The surface covered by the nanobody studied here consists of two helical stretches and the short loop between them, on a CFEM domain-containing protein from Hypocreomycetidae. It mixes nonpolar side chains with polar and charged ones. Every structure and every outcome described here is a computational prediction, and none is a measurement.

Target sequence: MHLTAAIVAFCAIAVSAQDLGGLPECAKPCFIDNFPKSGCSNPNDYSCLCQSKNYIEAVTGCVVQKCQGTDLLDARQWAAEKCKAAGHPI

Starting nanobody (VHH): EVQLVESGGGLVQTGDSLRLSCAASGSISDALLVAWFRQAPGKQRELVARVLNDGIINYADFAKVRFTISRDTAKQTVYLQMSSLRPEDTAVYYCAVLKRIHFYWGQGTQVTVSS

Structure prediction before any mutation:
Amino acid sequence: MHLTAAIVAFCAIAVSAQDLGGLPECAKPCFIDNFPKSGCSNPNDYSCLCQSKNYIEAVTGCVVQKCQGTDLLDARQWAAEKCKAAGHPI
Amino acid sequence: EVQLVESGGGLVQTGDSLRLSCAASGSISDALLVAWFRQAPGKQRELVARVLNDGIINYADFAKVRFTISRDTAKQTVYLQMSSLRPEDTAVYYCAVLKRIHFYWGQGTQVTVSS
């Protein structure tokens, strides 16, 4: 029995439906792949996500690596607006 | 917090060189990214060059041959050496630093290249 695989299977629903509409394509894997670092149970709970410093920092570092030009700035603006709307401006 | 002040812009002729400087009020050695952006009238701000925290440097296609980004960590200063300037390089040039999750921007320095 693979404990890691069993844990991932039980949490599959929690990672599957993150709403990233309007985010540049280069940044989308950064939000999705780093969600496990957030400590949040719901990938659309921006109140939780925007308070997770580990998640925000991991996503920021990832976006810097994967996005350039206007996409980098657009991804930062997108995240800032989501967190502002959730009551936790970054 | 860090404050950034750009200098070195001005009016030059096609083919000239300019060196832009960006002085930081605090340490930038822990920045994820130090960069130069530019914004021409009526256009979106665009990346010119960046240095990542692992030392990797990336240039926009228009800058790859003609521009060089560098930094002097002892002076907390970022430079952009621009050569073979063309009228299409006319823009306000901005220094930017990303520390953790926050961008800090300078006020910009105008570069105008006459034909």
């Amino acid at each position: 029995m693979h404990l890691t695989a069993a844990i991932v299977a039980f949490c599959a629903i929690a990672v599957s439906a993150q709403d990233l509409g309007g985010l540049p394509e280069c940044a989308k894997p950064c939000f999705i792949d780093n969600f496990p670092k957030s400590g949040c149970s719901n990938p659309n709970d921006y109140s939780c996500l925007c308070q997770s410093k580990n998640y925000i920092e991991a996503v920021t570092g990832c976006v810097v690596q994967k996005c350039q030009g206007t996409d980098l700035l657009d991804a930062r603006q997108w995240a800032a607006e989501k967190c502002k709307a959730a009551g936790h401006p970054i | 917090e860090v404050q950034l002040v750009e200098s070195g812009g001005g009016l030059v002729q096609t083919g000239d060189s300019l060196r832009l400087s960006c002085a930081a009020s605090g340490s930038i050695s822990d920045a994820l990214l130090v960069a130069w952006f530019r914004q021409a009238p009526g256009k979106q701000r665009e990346l010119v060059a960046r240095v990542l925290n692992d030392g990797i440097i990336n240039y926009a296609d228009f800058a790859k041959v003609r521009f060089t980004i560098s930094r002097d960590t002892a002076k907390q200063t970022v430079y952009l050496q621009m050569s073979s300037l063309r009228p299409e390089d006319t823009a306000v040039y901005y220094c930017a630093v990303l520390k953790r999750i926050h961008f800090y921007w300078g006020q910009g320095t105008q570069v105008t290249v006459s034909s």

Residues are numbered sequentially along each chain, without an antibody numbering scheme. In the starting model, the nanobody's CDR3 lies against the target's first helix around I56, E57 and T60 and reaches across to R76 on the second. CDR1 and CDR2 meet the target near V64, while framework residues cover its T70 and L73. Each round mutates the current lead, initially this starting design, and is judged against it.

The first round combines D54Y in CDR2 with F103V in CDR3, and predicted binding is greatly reduced. The nanobody's D54 only grazes target Q65, whereas its F103 rests against target L72, L73 and R76. The variant has no reliable modelled position on the target. Valine may be too short to fill the ring's place, or tyrosine too bulky at the edge, but the pair cannot separate these possibilities.

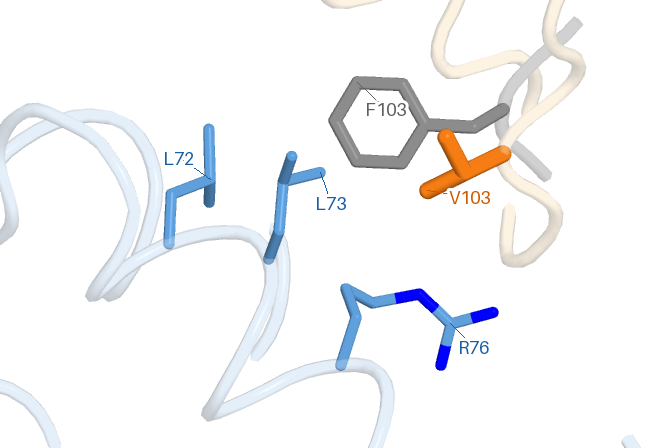
F103V beside target L72, L73 and R76, with the old side chain in gray, the new one in orange and target residues in blue. In every panel, a dashed line is a polar contact in that particular model; some don't hold up in repeat predictions, and the text doesn't count them.

L33D in CDR1 and L98A in CDR3 together give a much poorer predicted binder. The two leucines lie against target V64 and T60 respectively, and after the mutations no convincing complex forms in the model. Aspartate brings a charge to a nonpolar contact and alanine removes most of a side chain, so either could be responsible.

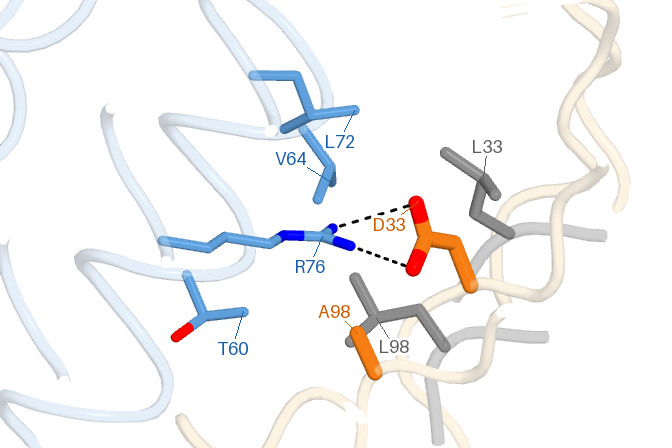
L33D and L98A with target T60, V64, L72 and R76.

With L32Y in CDR1 alongside F103V, the modelled interaction gets far weaker. The nanobody's L32 just brushes target T60 and G61, and the variant's placement is uncertain. The shared F103V makes it a suspect in this round and the first, but each time it has a partner that could equally explain the result.

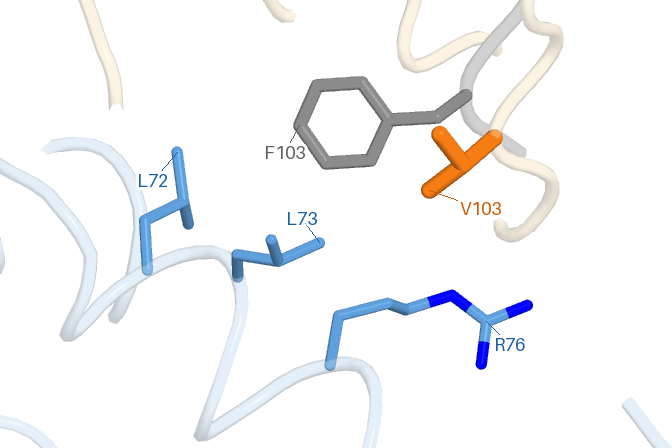
F103V shown against target L72, L73 and R76.

N53K, in CDR2, leaves predicted binding essentially unchanged. Neither asparagine nor lysine holds a lasting contact with the target, so the added charge has no evident partner. Framework L47 gains a contact with target G69, to no clear benefit, and the current lead stays.

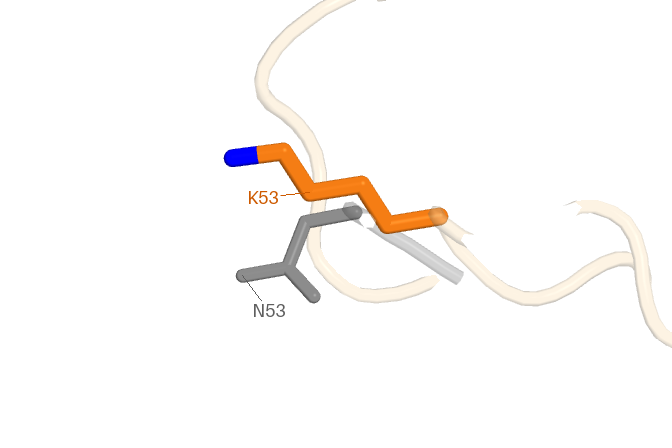
N53K, with no target residue near enough to draw.

N53L at the same position is predicted to bind about as well as the current lead. Leucine also stays clear of the target, although the nanobody's R50 now touches target Q68. A position that accepts amide, charged and nonpolar side chains alike probably lies outside the interface. The mutation is not kept.

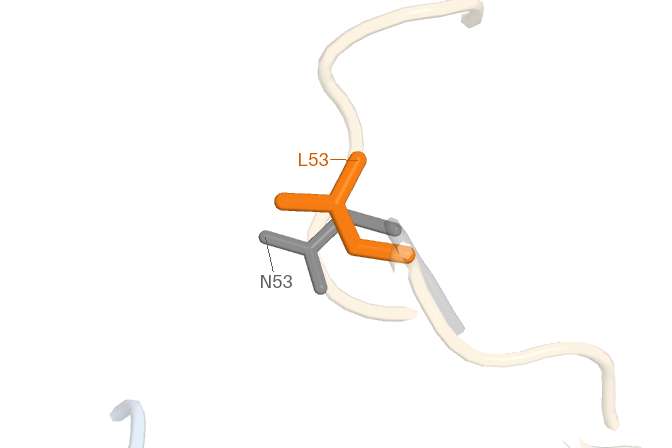
N53L, likewise with no target residue close enough to show.

The CDR3 mutation L98P sharply reduces predicted binding. The contact between L98 and target T60 gives way to a complex that cannot be placed with confidence. Proline shortens the side chain, removes a backbone NH and restricts the chain's shape. Since L98A also belonged to a much poorer predicted binder, a full-sized nonpolar side chain seems useful here.

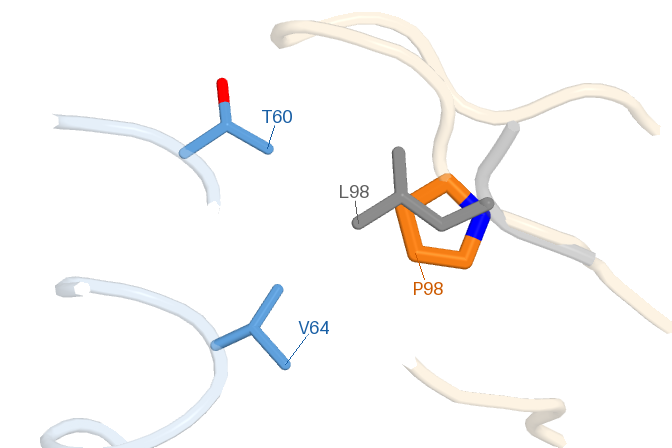
L98P near target T60 and V64.

R100M, also in CDR3, is predicted to bind more weakly. Arginine forms a salt bridge with target E57, while methionine makes only glancing contact with E57 and T60. Methionine is long and flexible but uncharged, so the lost charge pairing is the likely cost. A new contact between nanobody L47 and target G69 does not make up for it.

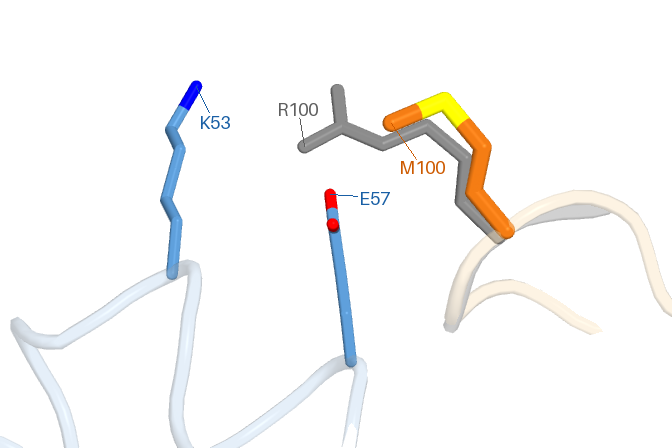
R100M with the target's K53 and E57.

L32Y on its own makes a far poorer predicted binder. Leucine's light touch on target T60 and G61 is replaced by no dependable binding arrangement at all. A residue that contributes little contact may still have little room, and tyrosine's ring plausibly crowds the helix or disturbs CDR1. This mutation alone could account for the third round, leaving the effect of F103V unresolved.

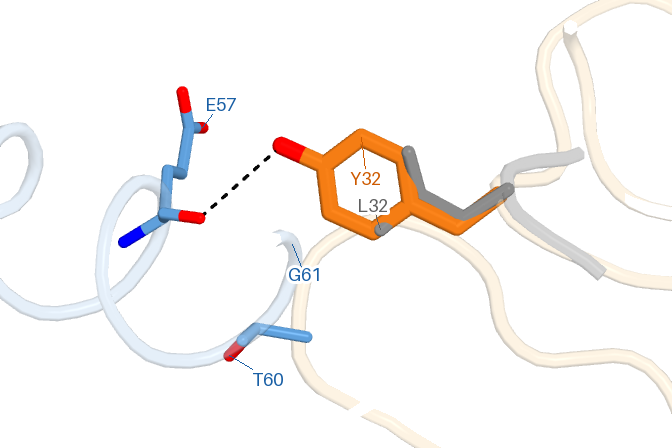
L32Y next to target E57, T60 and G61.

Predicted binding is improved by F103M. Where phenylalanine lies against target L72, L73 and R76, methionine keeps only R76, while the nanobody's R50 and N58 both gain contact with target Q68. A flexible side chain may let the nanobody settle more comfortably against the loop, even though position 103 itself touches less. This variant becomes the current lead.

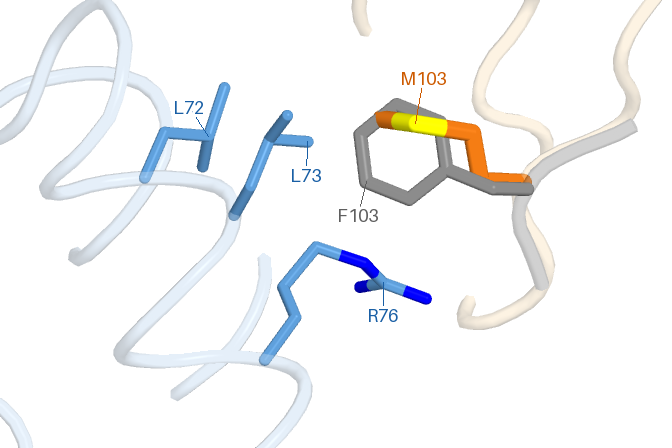
F103M with target L72, L73 and R76.

When H102E and M103E are made together in CDR3, the modelled interaction becomes much weaker. Beforehand, H102 skims target R76 and I90, and M103 leans on R76; afterwards, the model finds no trustworthy arrangement. Glutamates might seem natural partners for an arginine, but adjacent negative charges repel each other and are costly to bury near leucines. Their separate effects are unknown.

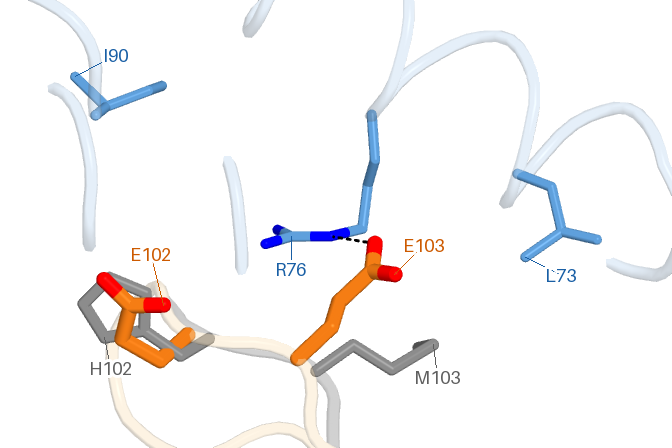
H102E and M103E near target L73, R76 and I90.

The CDR2 mutation N58K yields a poorer predicted binder. Lysine touches target Q68 just as asparagine does, but the nanobody's R50 loses its own contact with Q68. In this setting the longer, positive side chain may compete with that arginine while adding no new interaction.

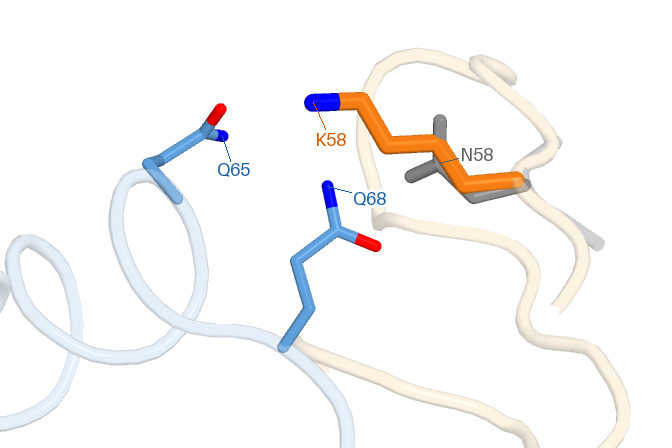
N58K beside target Q65 and Q68.

L32T is predicted to bind more tightly. Leucine in the current lead lightly touches target T60, G61 and V64, and threonine only the latter two. The larger changes are in the framework, where F37 gains target L72, and Q44 meets target T70 and hydrogen-bonds to D74. Meanwhile nanobody R50 and N58 let go of target Q68. Taken with L32Y, this suggests that a small residue here leaves room for the framework to sit closer to the second helix. L32T joins F103M in the current lead.

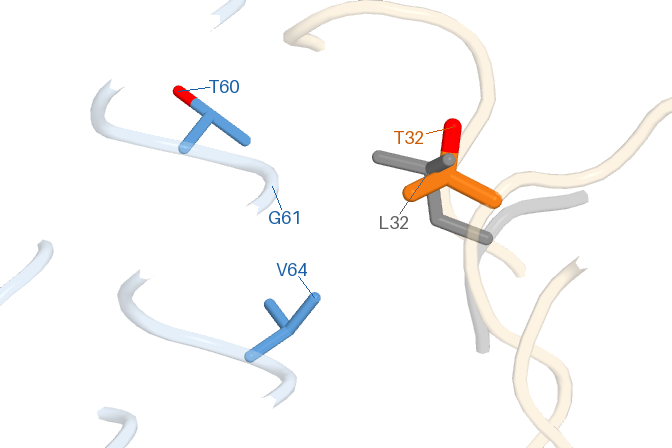
L32T facing target T60, G61 and V64.

L52V, in CDR2, weakens the modelled interaction greatly. Leucine spans target V64 and Q65, but the shorter valine reaches only V64. The framework contacts just gained with target L72, T70 and D74 disappear as well. Side-chain reach at position 52 therefore seems to affect how the whole nanobody sits.

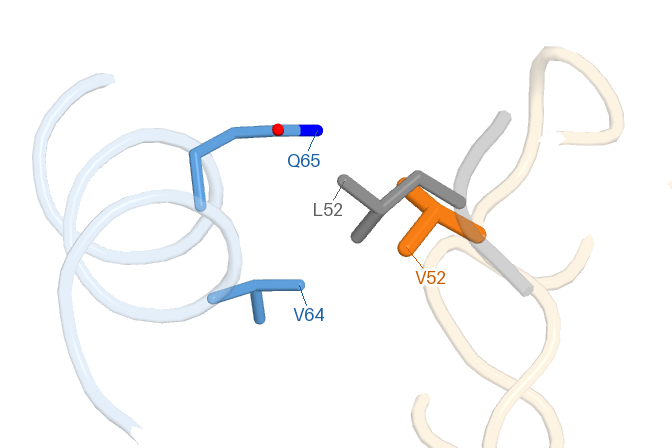
L52V with target V64 and Q65.

Pairing L52N with I101P in CDR3 leaves predicted binding severely reduced. In the current lead, L52 covers target V64 and Q65, and I101 nestles against target I56 and E57 while its backbone hydrogen-bonds to R76. The variant has no well-defined position on the target. Asparagine makes a nonpolar contact polar, and proline constrains the backbone, so either or both may be at fault.

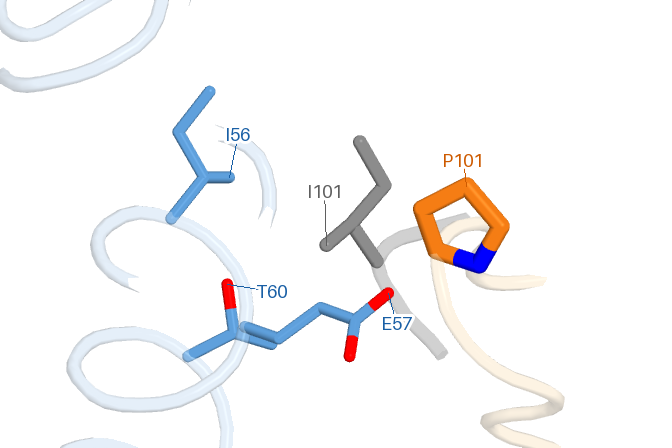
I101P with target I56, E57 and T60, the variant laid onto the earlier design's pose.

The CDR2 mutant R50I is a much poorer predicted binder. Arginine lies along target Q65 and hydrogen-bonds to the backbone of V64, Q65 and C67, whereas the isoleucine variant cannot be docked convincingly. Backbone carbonyls left exposed at the end of a helix suit a positively charged hydrogen-bond donor. Isoleucine's side chain offers neither charge nor donors, which probably explains the loss.

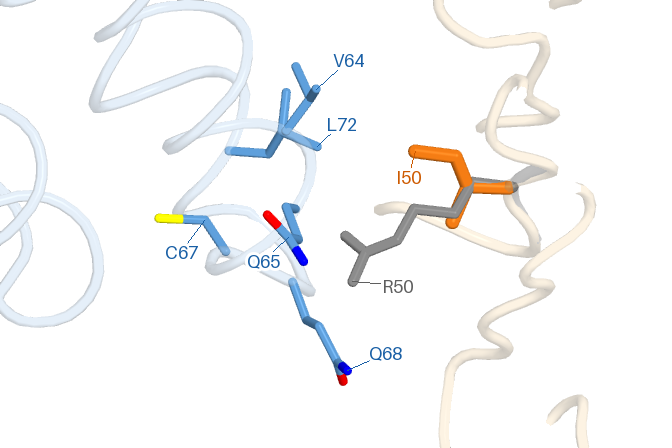
R50I with target V64, Q65, C67, Q68 and L72, the variant overlaid on the earlier design's pose.

With N53K and N58K introduced together, the modelled interaction gets stronger. Neither asparagine has a stable target contact in the current lead. The nanobody's K53 still has none, but its K58 hydrogen-bonds to the backbone of target Q65. That bond is a plausible contributor, yet N58K alone reduced predicted binding before L32T was present, and N53K alone made no difference to the starting design. The gain may depend on the pairing or on the altered fit after L32T, so neither lysine can take sole credit. Both are carried forward.

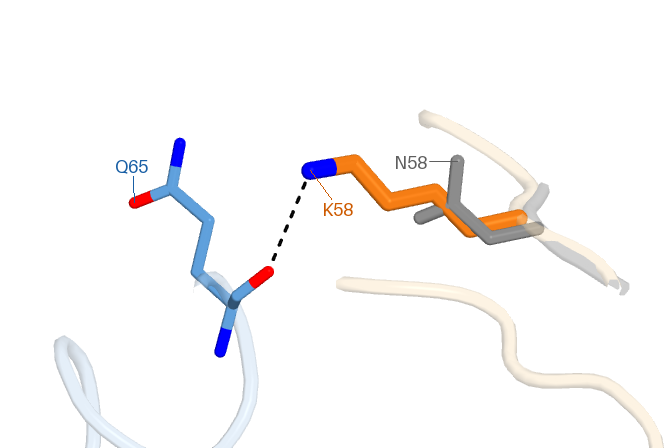
N58K and target Q65.

I101F reduces predicted binding. Phenylalanine preserves the contacts with target I56 and E57 and the backbone hydrogen bond to R76, and it also reaches the target's K53. However, the nanobody's L98 loses its contact with target V64. The larger ring may nudge CDR3 out of its best fit, gaining at the edge while losing nearer the centre.

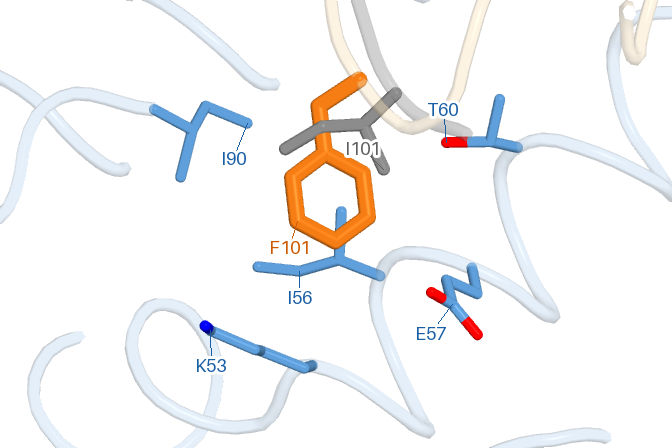
I101F among target K53, I56, E57, T60 and I90.

After L52F, predicted binding is about the same. Phenylalanine covers target V64 and Q65 as leucine does, though nanobody R50 loses its hydrogen bond to the Q65 backbone. Set beside L52V, this suggests that the position needs sufficient nonpolar reach and gains nothing from further bulk. The current lead keeps its leucine.

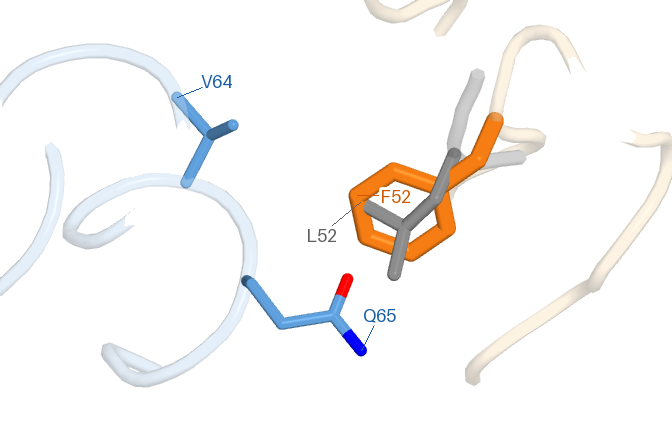
L52F against target V64 and Q65.

The best design overall carries L32T, N53K, N58K and F103M. It is predicted to bind far more tightly than the starting nanobody, and its interface is modelled with confidence.

Final nanobody: EVQLVESGGGLVQTGDSLRLSCAASGSISDATLVAWFRQAPGKQRELVARVLKDGIIKYADFAKVRFTISRDTAKQTVYLQMSSLRPEDTAVYYCAVLKRIHMYWGQGTQVTVSS

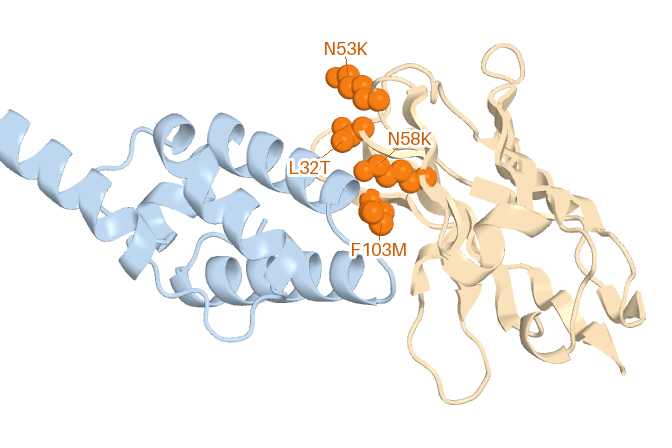
The whole final complex, with the target in pale blue, the nanobody in pale orange and the side chains that differ from the start as orange spheres.

On this target, the predictions favor nonpolar cover for the first helix, with positive side chains at either end of that patch. Nanobody R100 pairs with target E57, and R50 hydrogen-bonds to the backbone of target V64, Q65 and C67 and to Q68. K58 adds a bond to the Q65 backbone, though it is favored only in the design that also carries T32 and K53. Between these ends, nanobody L33, L52 and L98 converge on target V64, and I101 covers I56. Position 52 accepts leucine or phenylalanine, while position 101 prefers isoleucine to an aromatic ring.

Along the loop and second helix, the models favor methionine at nanobody position 103 against target R76, and they place framework F37, R45 and W105 over target L73. Framework Q44 meets target T70, and E46 and L47 meet G69, although no framework position was tested by mutation. A small residue such as threonine at position 32 appears to help this broad fit. The predictions argue against tyrosine at 32, valine at 52, proline at 98 and the exchange of either interface arginine at 50 or 100 for a nonpolar residue. Less certainly, because the evidence comes from paired mutations, they also discourage acidic residues at 33, 102 and 103.